# Substitutions in a minibinder against a YkgJ family protein

The target is the YkgJ family cysteine cluster protein from *Aminithiophilus ramosus*.

Target sequence: MDGPKSDKPWWWTGLKFECLGCGRCCRGEPGAIWFTEEEERMLAARIASNLEEFRRRYVTGRYGRPSIVEKANGECRLLDGATGRCTVYGLRPLQCRLFPFWPSLLASPRAWMEESRRCPGMNQGKEHSGEEIAALL

Starting binder sequence: SKKERLREALFQYLRYAKEDFPFVSSIASKYRSLDDIDPDDFENAFEELASEVLSNASSLSESEIDRFFYIVGNFIYRIRRIEREDQ

The two are predicted to dock like this:
């Protein structure tokens, strides 16, 4: 696979994406979902009685840092598995809010293409310019 | 192959880390090439990087630590997708 030219990334002409609410990015052991202290406070206020309860019910250690726990079936604890919708949609940690415009998925056209086979919102919907994408990185 | 895709993802992570994490350059230098990382044990590579950052946390701002883990998290996601795909 040929890389992009040295002064512009391969995605500079823009990419299409619009979330369709399918929940697939939250399934299949998405890995570590870390959050800031501010995000923790906002999440705890929304879904728990206090911070201690939030940590007990929703948080586990991943690589030495607190992360949202996964259910036994591997999906994010905050996903409503029956509907495929995130139960804290408006308060998602930054990682989730920036999907799919991540360094890992933008690292090559192949990385993007592989994820687009799982996420039906990729390559369709709203056009995001290279400048908009760069601002999210 | 799956192993080849895993090595590629880890290599792209190391290239990205060199550009975006000057404060962890000593950690990134441990992984000069993909041959330094066993693709069958990639989570241990991330655990080592995370441990090094947290061991030096007193010299880093909270936002620098948050940014580091944000980047690691999105590469872990990609790695796990590769692992779980049937080829």
């Amino acid at each position: 696979m040929d890389g992009p030219k040295s002064d512009k990334p391969w995605w500079w002409t823009g990419l299409k994406f619009e979330c369709l609410g399918c929940g697939r990015c939250c399934r299949g052991e998405p890995g570590a979902i870390w959050f800031t202290e501010e995000e923790e406070r906002m999440l705890a206020a929304r879904i728990a009685s206090n911070l201690e309860e939030f940590r007990r019910r929703y948080v586990t250690g991943r690589y030495g840092r607190p992360s949202i726990v996964e259910k036994a079936n591997g999906e994010c604890r905050l996903l409503d598995g029956a509907t495929g919708r995130c139960t804290v949609y408006g308060l998602r940690p930054l990682q989730c809010r920036l999907f799919p415009f991540w360094p890992s998925l933008l690292a090559s056209p192949r990385a993007w293409m592989e994820e687009s086979r799982r996420c039906p919102g990729m390559n369709q919907g709203k056009e995001h310019s290279g400048e908009e994408i760069a601002a999210l990185l | 192959s799956k192993k080849e895709r895993l090595r590629e993802a880890l290599f792209q992570y190391l290239r990205y880390a060199k550009e975006d994490f000057p404060f962890v350059s000593s950690i990134a230098s441990k992984y000069r090439s993909l041959d330094d990382i066993d693709p069958d044990d990639f989570e241990n590579a991330f655990e080592e990087l995370a441990s090094e950052v947290l061991s030096n946390a007193s010299s880093l701002s909270e936002s620098e630590i948050d940014r580091f883990f944000y980047i690691v998290g999105n590469f872990i996601y990609r790695i796990r997708r590769i692992e779980r795909e049937d080829q």

All structures and outcomes here are computed rather than measured, and real binding may differ.

## 1. N74D

Predicted binding after N74D is greatly reduced relative to the starting design, which remains the reference. Binder Asn74, in helix 4, lies against target Trp102 and hydrogen bonds with target Ser104. Aspartate keeps the side-chain contacts, but its backbone no longer bonds to Ser104. Since the shape scarcely changes, the likely cost is a partly buried negative charge.

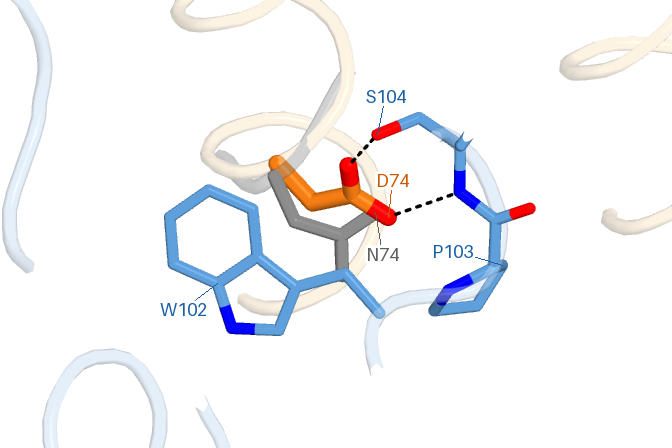
N74D, with the old side chain in gray, the new one in orange, and target Trp102, Pro103 and Ser104 in blue. Here and below, any dashes link polar atoms that lie close in one sampled model; a bond that most other predictions lack is treated as absent in the text.

## 2. R78A

After R78A, the binder is expected to show a large loss in affinity, and the reference stands. Binder Arg78, in helix 4, hydrogen bonds to the backbone of target Ser104 and rests against that residue and target Ala111. Alanine only grazes Ser104, suggesting that the site needs arginine's reach and polar tip.

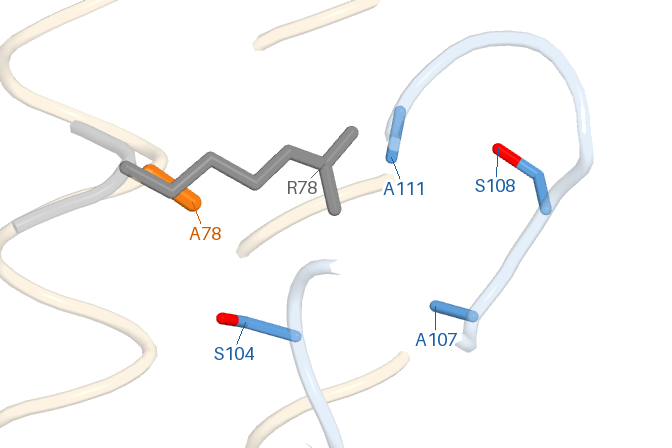
R78A beside target Ser104, Ala107, Ser108 and Ala111.

## 3. R84Y

If R84Y is introduced, the prediction is essentially no change in binding. Binder Arg84, near the end of helix 4, forms a salt bridge with target Glu29 and bonds to the backbone of target Gly28. Tyrosine trades these for packing against Glu29, so the polar contacts appear replaceable. The reference keeps arginine.

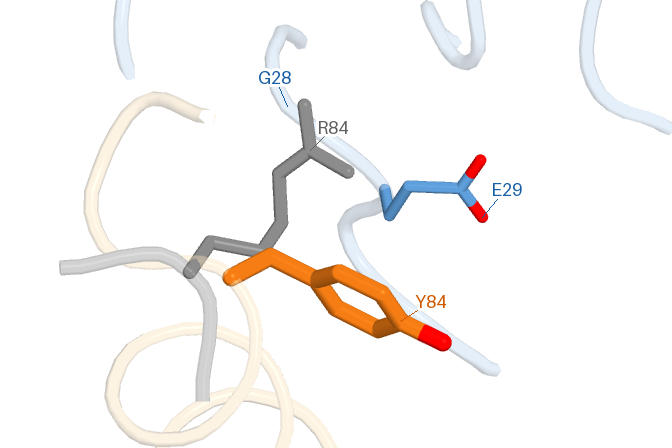
R84Y with target Gly28 and Glu29.

## 4. E47D

Modelled binding after E47D moves neither clearly up nor down, and the substitution is not adopted. Binder Glu47, in helix 3, leans on target Tyr63, which the shorter aspartate hardly reaches. This particular contact seems to contribute little.

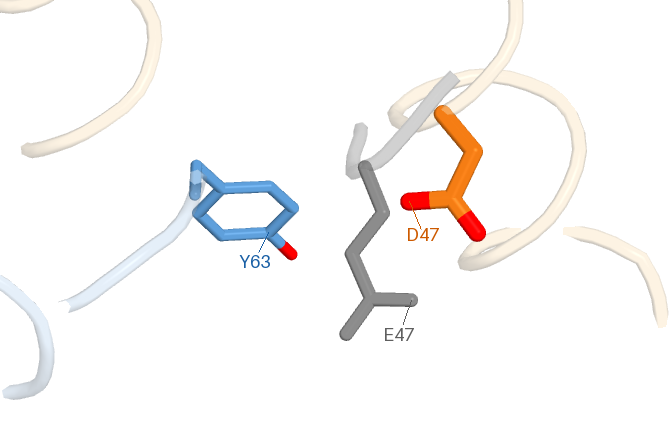
E47D next to target Tyr63.

## 5. Y70F/N74S

With Y70F/N74S, the binder's predicted hold on the target tightens, and this variant becomes the reference. In helix 4, binder Phe70 retains the tyrosine's contacts with target Gln95, Leu98 and Trp102 and adds target Pro103. Binder Ser74 still meets Trp102 and hydrogen bonds with target Ser104, though it engages Ser104 less extensively than asparagine does.

Removing the ring hydroxyl may suit this largely nonpolar patch, and a small neutral residue may fit comfortably nearby. Neither substitution is tested alone, so the gain belongs to the pair.

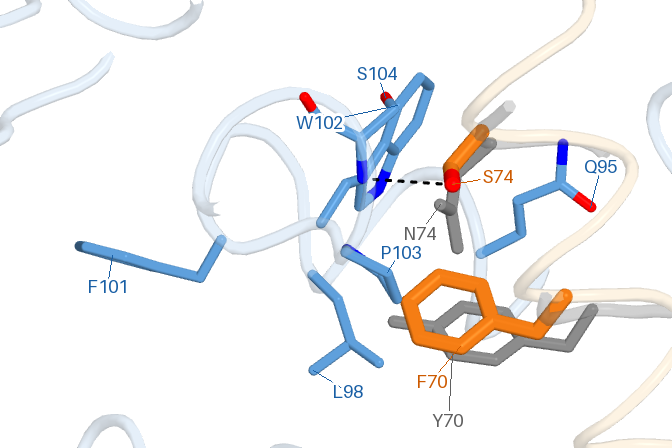
Y70F/N74S among target Gln95, Leu98, Trp102, Pro103 and Ser104.

## 6. F75M

Binding after F75M is predicted to be reduced, so the reference is unchanged. Binder Phe75, in helix 4, covers target Pro103 and Ser104, whereas methionine contacts only Ser104. Binder Arg78 also loses its bond to the Ser104 backbone. Aromatic rings stack well on proline, and a flexible chain probably cannot supply the same flat surface.

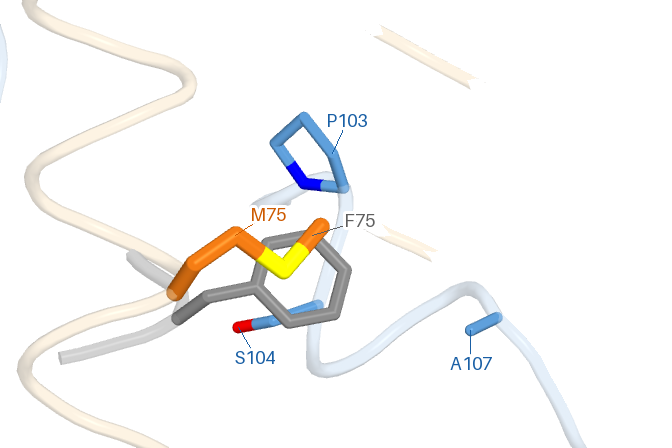
F75M near target Pro103, Ser104 and Ala107.

## 7. A50V/F75A

After A50V/F75A, computed affinity falls far below that of the reference, and neither substitution is kept. Binder position 50, in helix 3, only brushes target Tyr63 as either alanine or valine. Binder Ala75 gives up the ring's packing against target Pro103 and Ser104, and binder Ile71 also parts from Pro103. Loss of the ring is a plausible cause, in line with F75M, but a contribution from valine cannot be excluded.

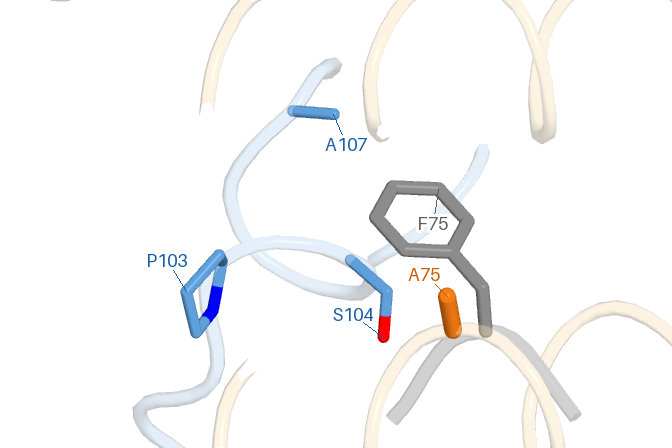
F75A with target Pro103, Ser104 and Ala107.

## 8. R78P

If R78P is introduced, the predicted result is severe impairment, and the reference retains Arg78. Like alanine, proline makes only marginal contact with target Ser104, losing the hydrogen bond there and the packing against target Ala111. Neighbouring binder Tyr77 loses contact with target Pro30 and Phe99. Proline lacks a backbone amide hydrogen and may additionally distort helix 4.

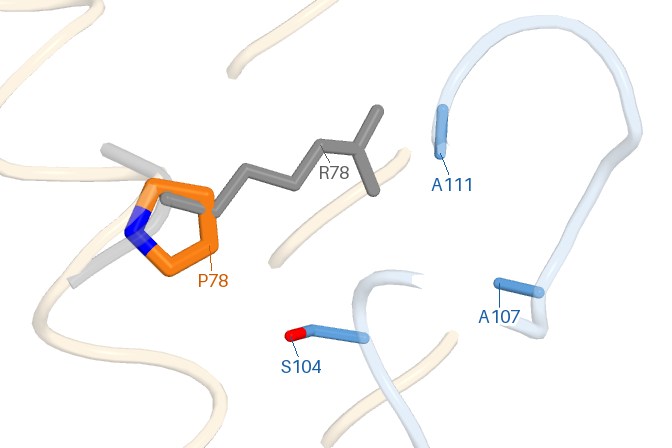
R78P beside target Ser104, Ala107 and Ala111.

## 9. I76E

Modelled binding after I76E moves upward, making this variant, which also carries Y70F/N74S, the new reference. Binder Ile76, in helix 4, contacts only target Tyr63. Glutamate preserves that packing, reaches target Gly31, hydrogen bonds to Tyr63 and the backbone of target Ala32, and forms a salt bridge with target Arg62.

The carboxylate probably helps because it finds donors and a countercharge that isoleucine cannot use. It may also ease the repulsion between target Arg62 and binder Arg80.

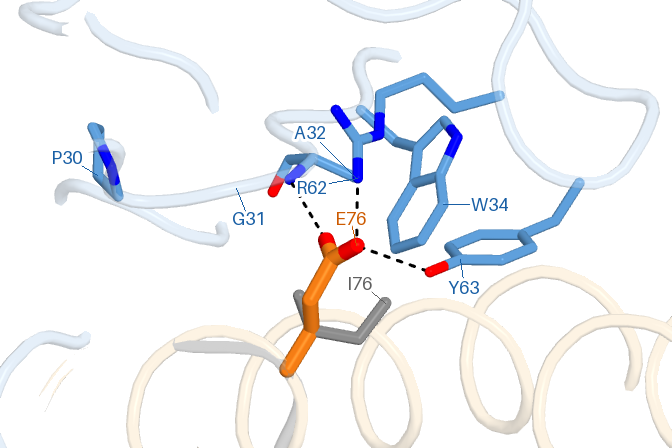
I76E among target Gly31, Ala32, Arg62 and Tyr63.

## 10. F69R

With F69R, the binder's hold is expected to loosen, and the variant is set aside. Binder Phe69, in helix 4, sits against target Trp34 and Arg65. Arginine keeps the Trp34 contact and bonds to it through its backbone, but places a positive charge near Arg65. The salt bridge from binder Asp66 to Arg65 disappears, consistent with repulsion disturbing this patch.

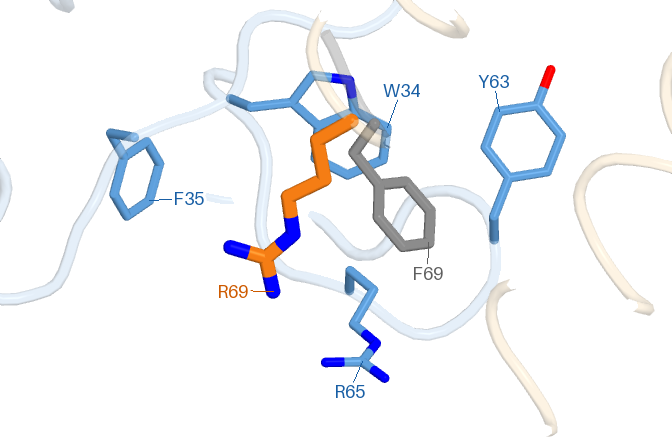
F69R with target Trp34, Phe35, Tyr63 and Arg65.

## 11. E62L

Computed binding after E62L is weaker, leaving the reference in place. Binder Glu62, early in helix 4, only skims target Arg65, and leucine has no consistent target contact. Farther along the helix, binder Arg78 loses its bond to the backbone of target Ser104. The local contacts do not explain the decline.

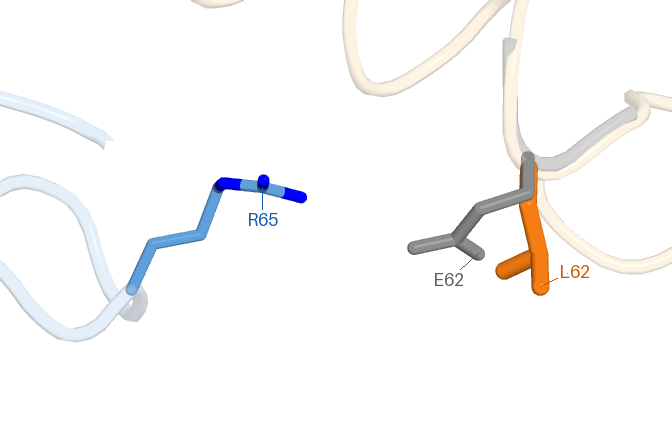
E62L near target Arg65.

## 12. F69Y

After F69Y, the binder is predicted to lose affinity, so Phe69 stays in the reference. Tyrosine maintains the packing against target Trp34 and Arg65, extends it to target Tyr63, and adds hydrogen bonds involving Trp34 and the Tyr63 backbone. These richer contacts do not account for the loss. One possibility is that stripping water from the hydroxyl costs more than the new bonds return.

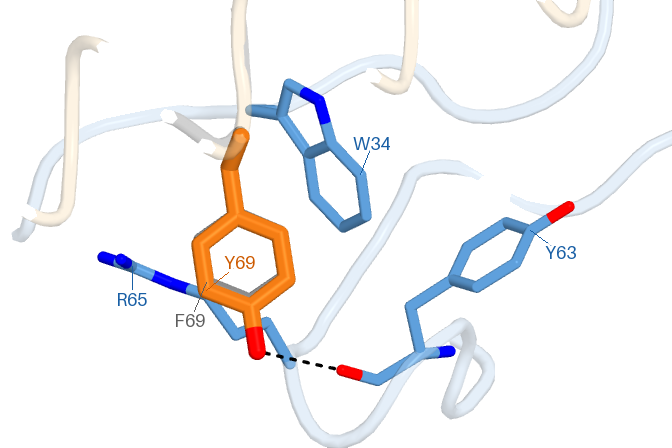
F69Y among target Trp34, Tyr63 and Arg65.

## 13. R78W

If R78W is introduced, the computed verdict is a large impairment, and the reference is retained. Binder Trp78 spreads over target Ser104, Leu105, Ala111 and Glu114 but lacks arginine's hydrogen bond to the Ser104 backbone. Alanine, proline and tryptophan all remove that bond and the positive charge, which suggests that this chemistry matters more than bulk.

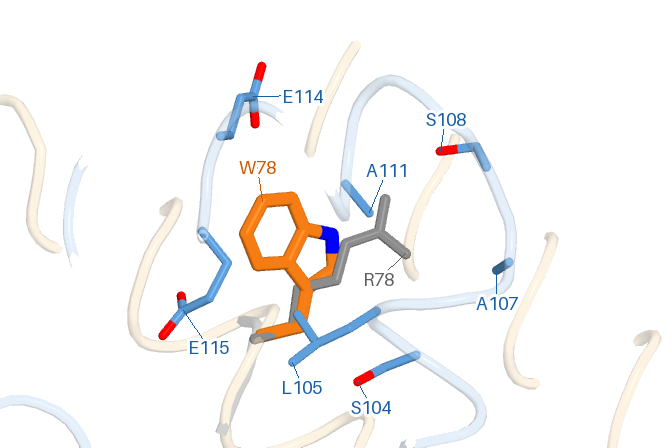
R78W beside target Ser104, Leu105, Ala111 and Glu114.

## 14. R5E

Modelled binding after R5E moves sharply downward, and the substitution is dropped. Binder Arg5, in helix 1, forms a salt bridge with target Glu114 while lying near the like charge of target Arg110. Glutamate pairs with Arg110 instead, and binder Arg80 and Arg81 lose bonds to the backbones of target Glu29 and Cys25, respectively. The original pairing may help orient the binder as a whole.

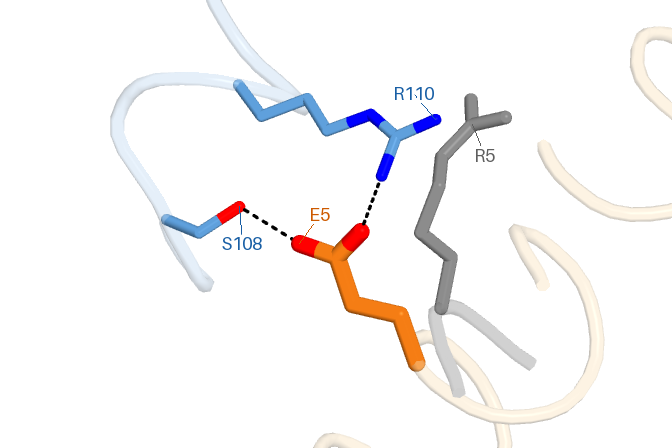
R5E near target Ser108 and Arg110, with the old binder superimposed on the new pose.

## 15. D35F/F69R

With D35F/F69R, the predicted hold on the target loosens, and neither substitution is carried forward. Binder position 35 lies in a loop and has no persistent target contact with either side chain. Binder Arg69 again approaches target Arg65, which loses its salt bridge to binder Asp66. The result resembles F69R alone, with no sign of rescue by the loop substitution.

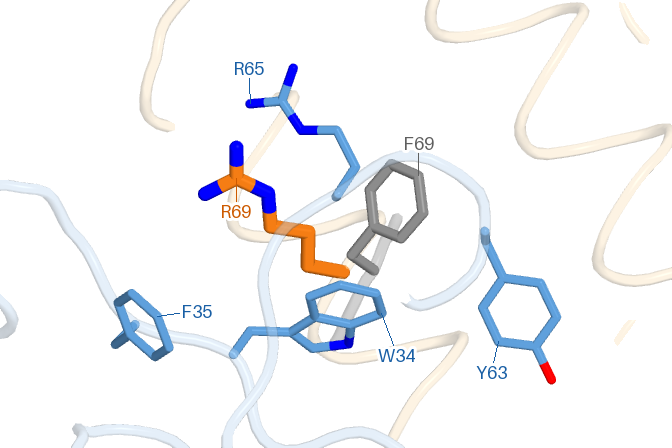
F69R in the D35F/F69R variant, with target Trp34, Tyr63 and Arg65.

## 16. N44A/F69R

Binding after N44A/F69R is expected to be reduced, and the reference stays as it is. Binder position 44, in helix 3, makes no lasting target contact before or after. Binder Arg69 now hydrogen bonds to the backbone of target Phe35, yet still sits near target Arg65, and the bridge from binder Asp66 is again absent. The added bond apparently does not offset the charge mismatch.

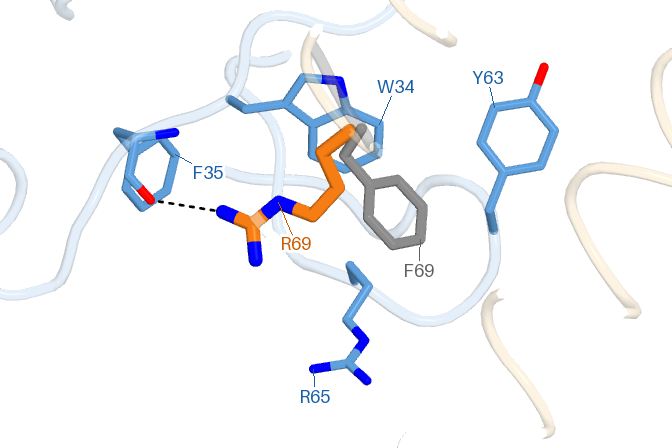
F69R in the N44A/F69R variant, with target Trp34, Phe35 and Arg65.

## Final design and target preferences

The best design is Y70F/N74S/I76E, which is predicted to bind far better than the starting binder and has a confidently modelled interface.

Final binder sequence: SKKERLREALFQYLRYAKEDFPFVSSIASKYRSLDDIDPDDFENAFEELASEVLSNASSLSESEIDRFFFIVGSFEYRIRRIEREDQ

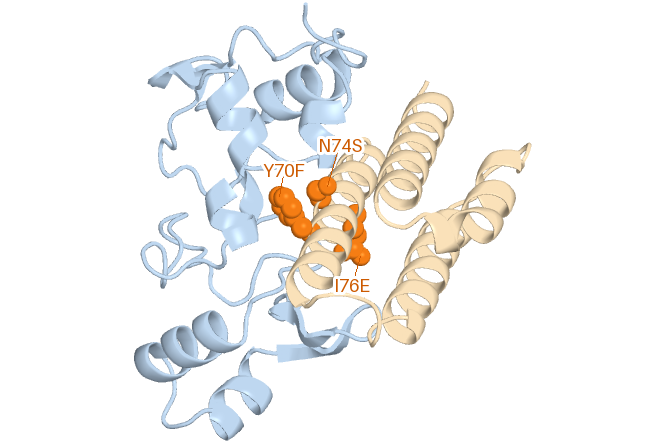
The final complex, with the target in pale blue, the binder in pale orange and the Y70F/N74S/I76E side chains as orange spheres.

The predictions favor an interface carried by binder helix 4, with phenylalanine at position 69 against target Trp34 and Arg65, and at position 75 against target Pro103. Binder Phe70 and Ser74 are favored as a pair around target Trp102. Binder Tyr77 and Arg81 also make extensive contacts, although their importance is untested.

Charges are favored where they have specific partners: binder Glu76 with target Arg62, Tyr63 and Ala32, binder Arg78 with the backbone of target Ser104, and binder Arg5 with target Glu114. Binder positions 47 and 84 appear more permissive, accepting aspartate and tyrosine, respectively.

On the binder, the predictions argue against negative charge at positions 5 and 74, arginine or tyrosine at 69, leucine at 62, removal of the ring at 75, and alanine, proline or tryptophan at 78. They favor side chains matched to the local charge and hydrogen-bonding groups of the target over those that merely touch more of it.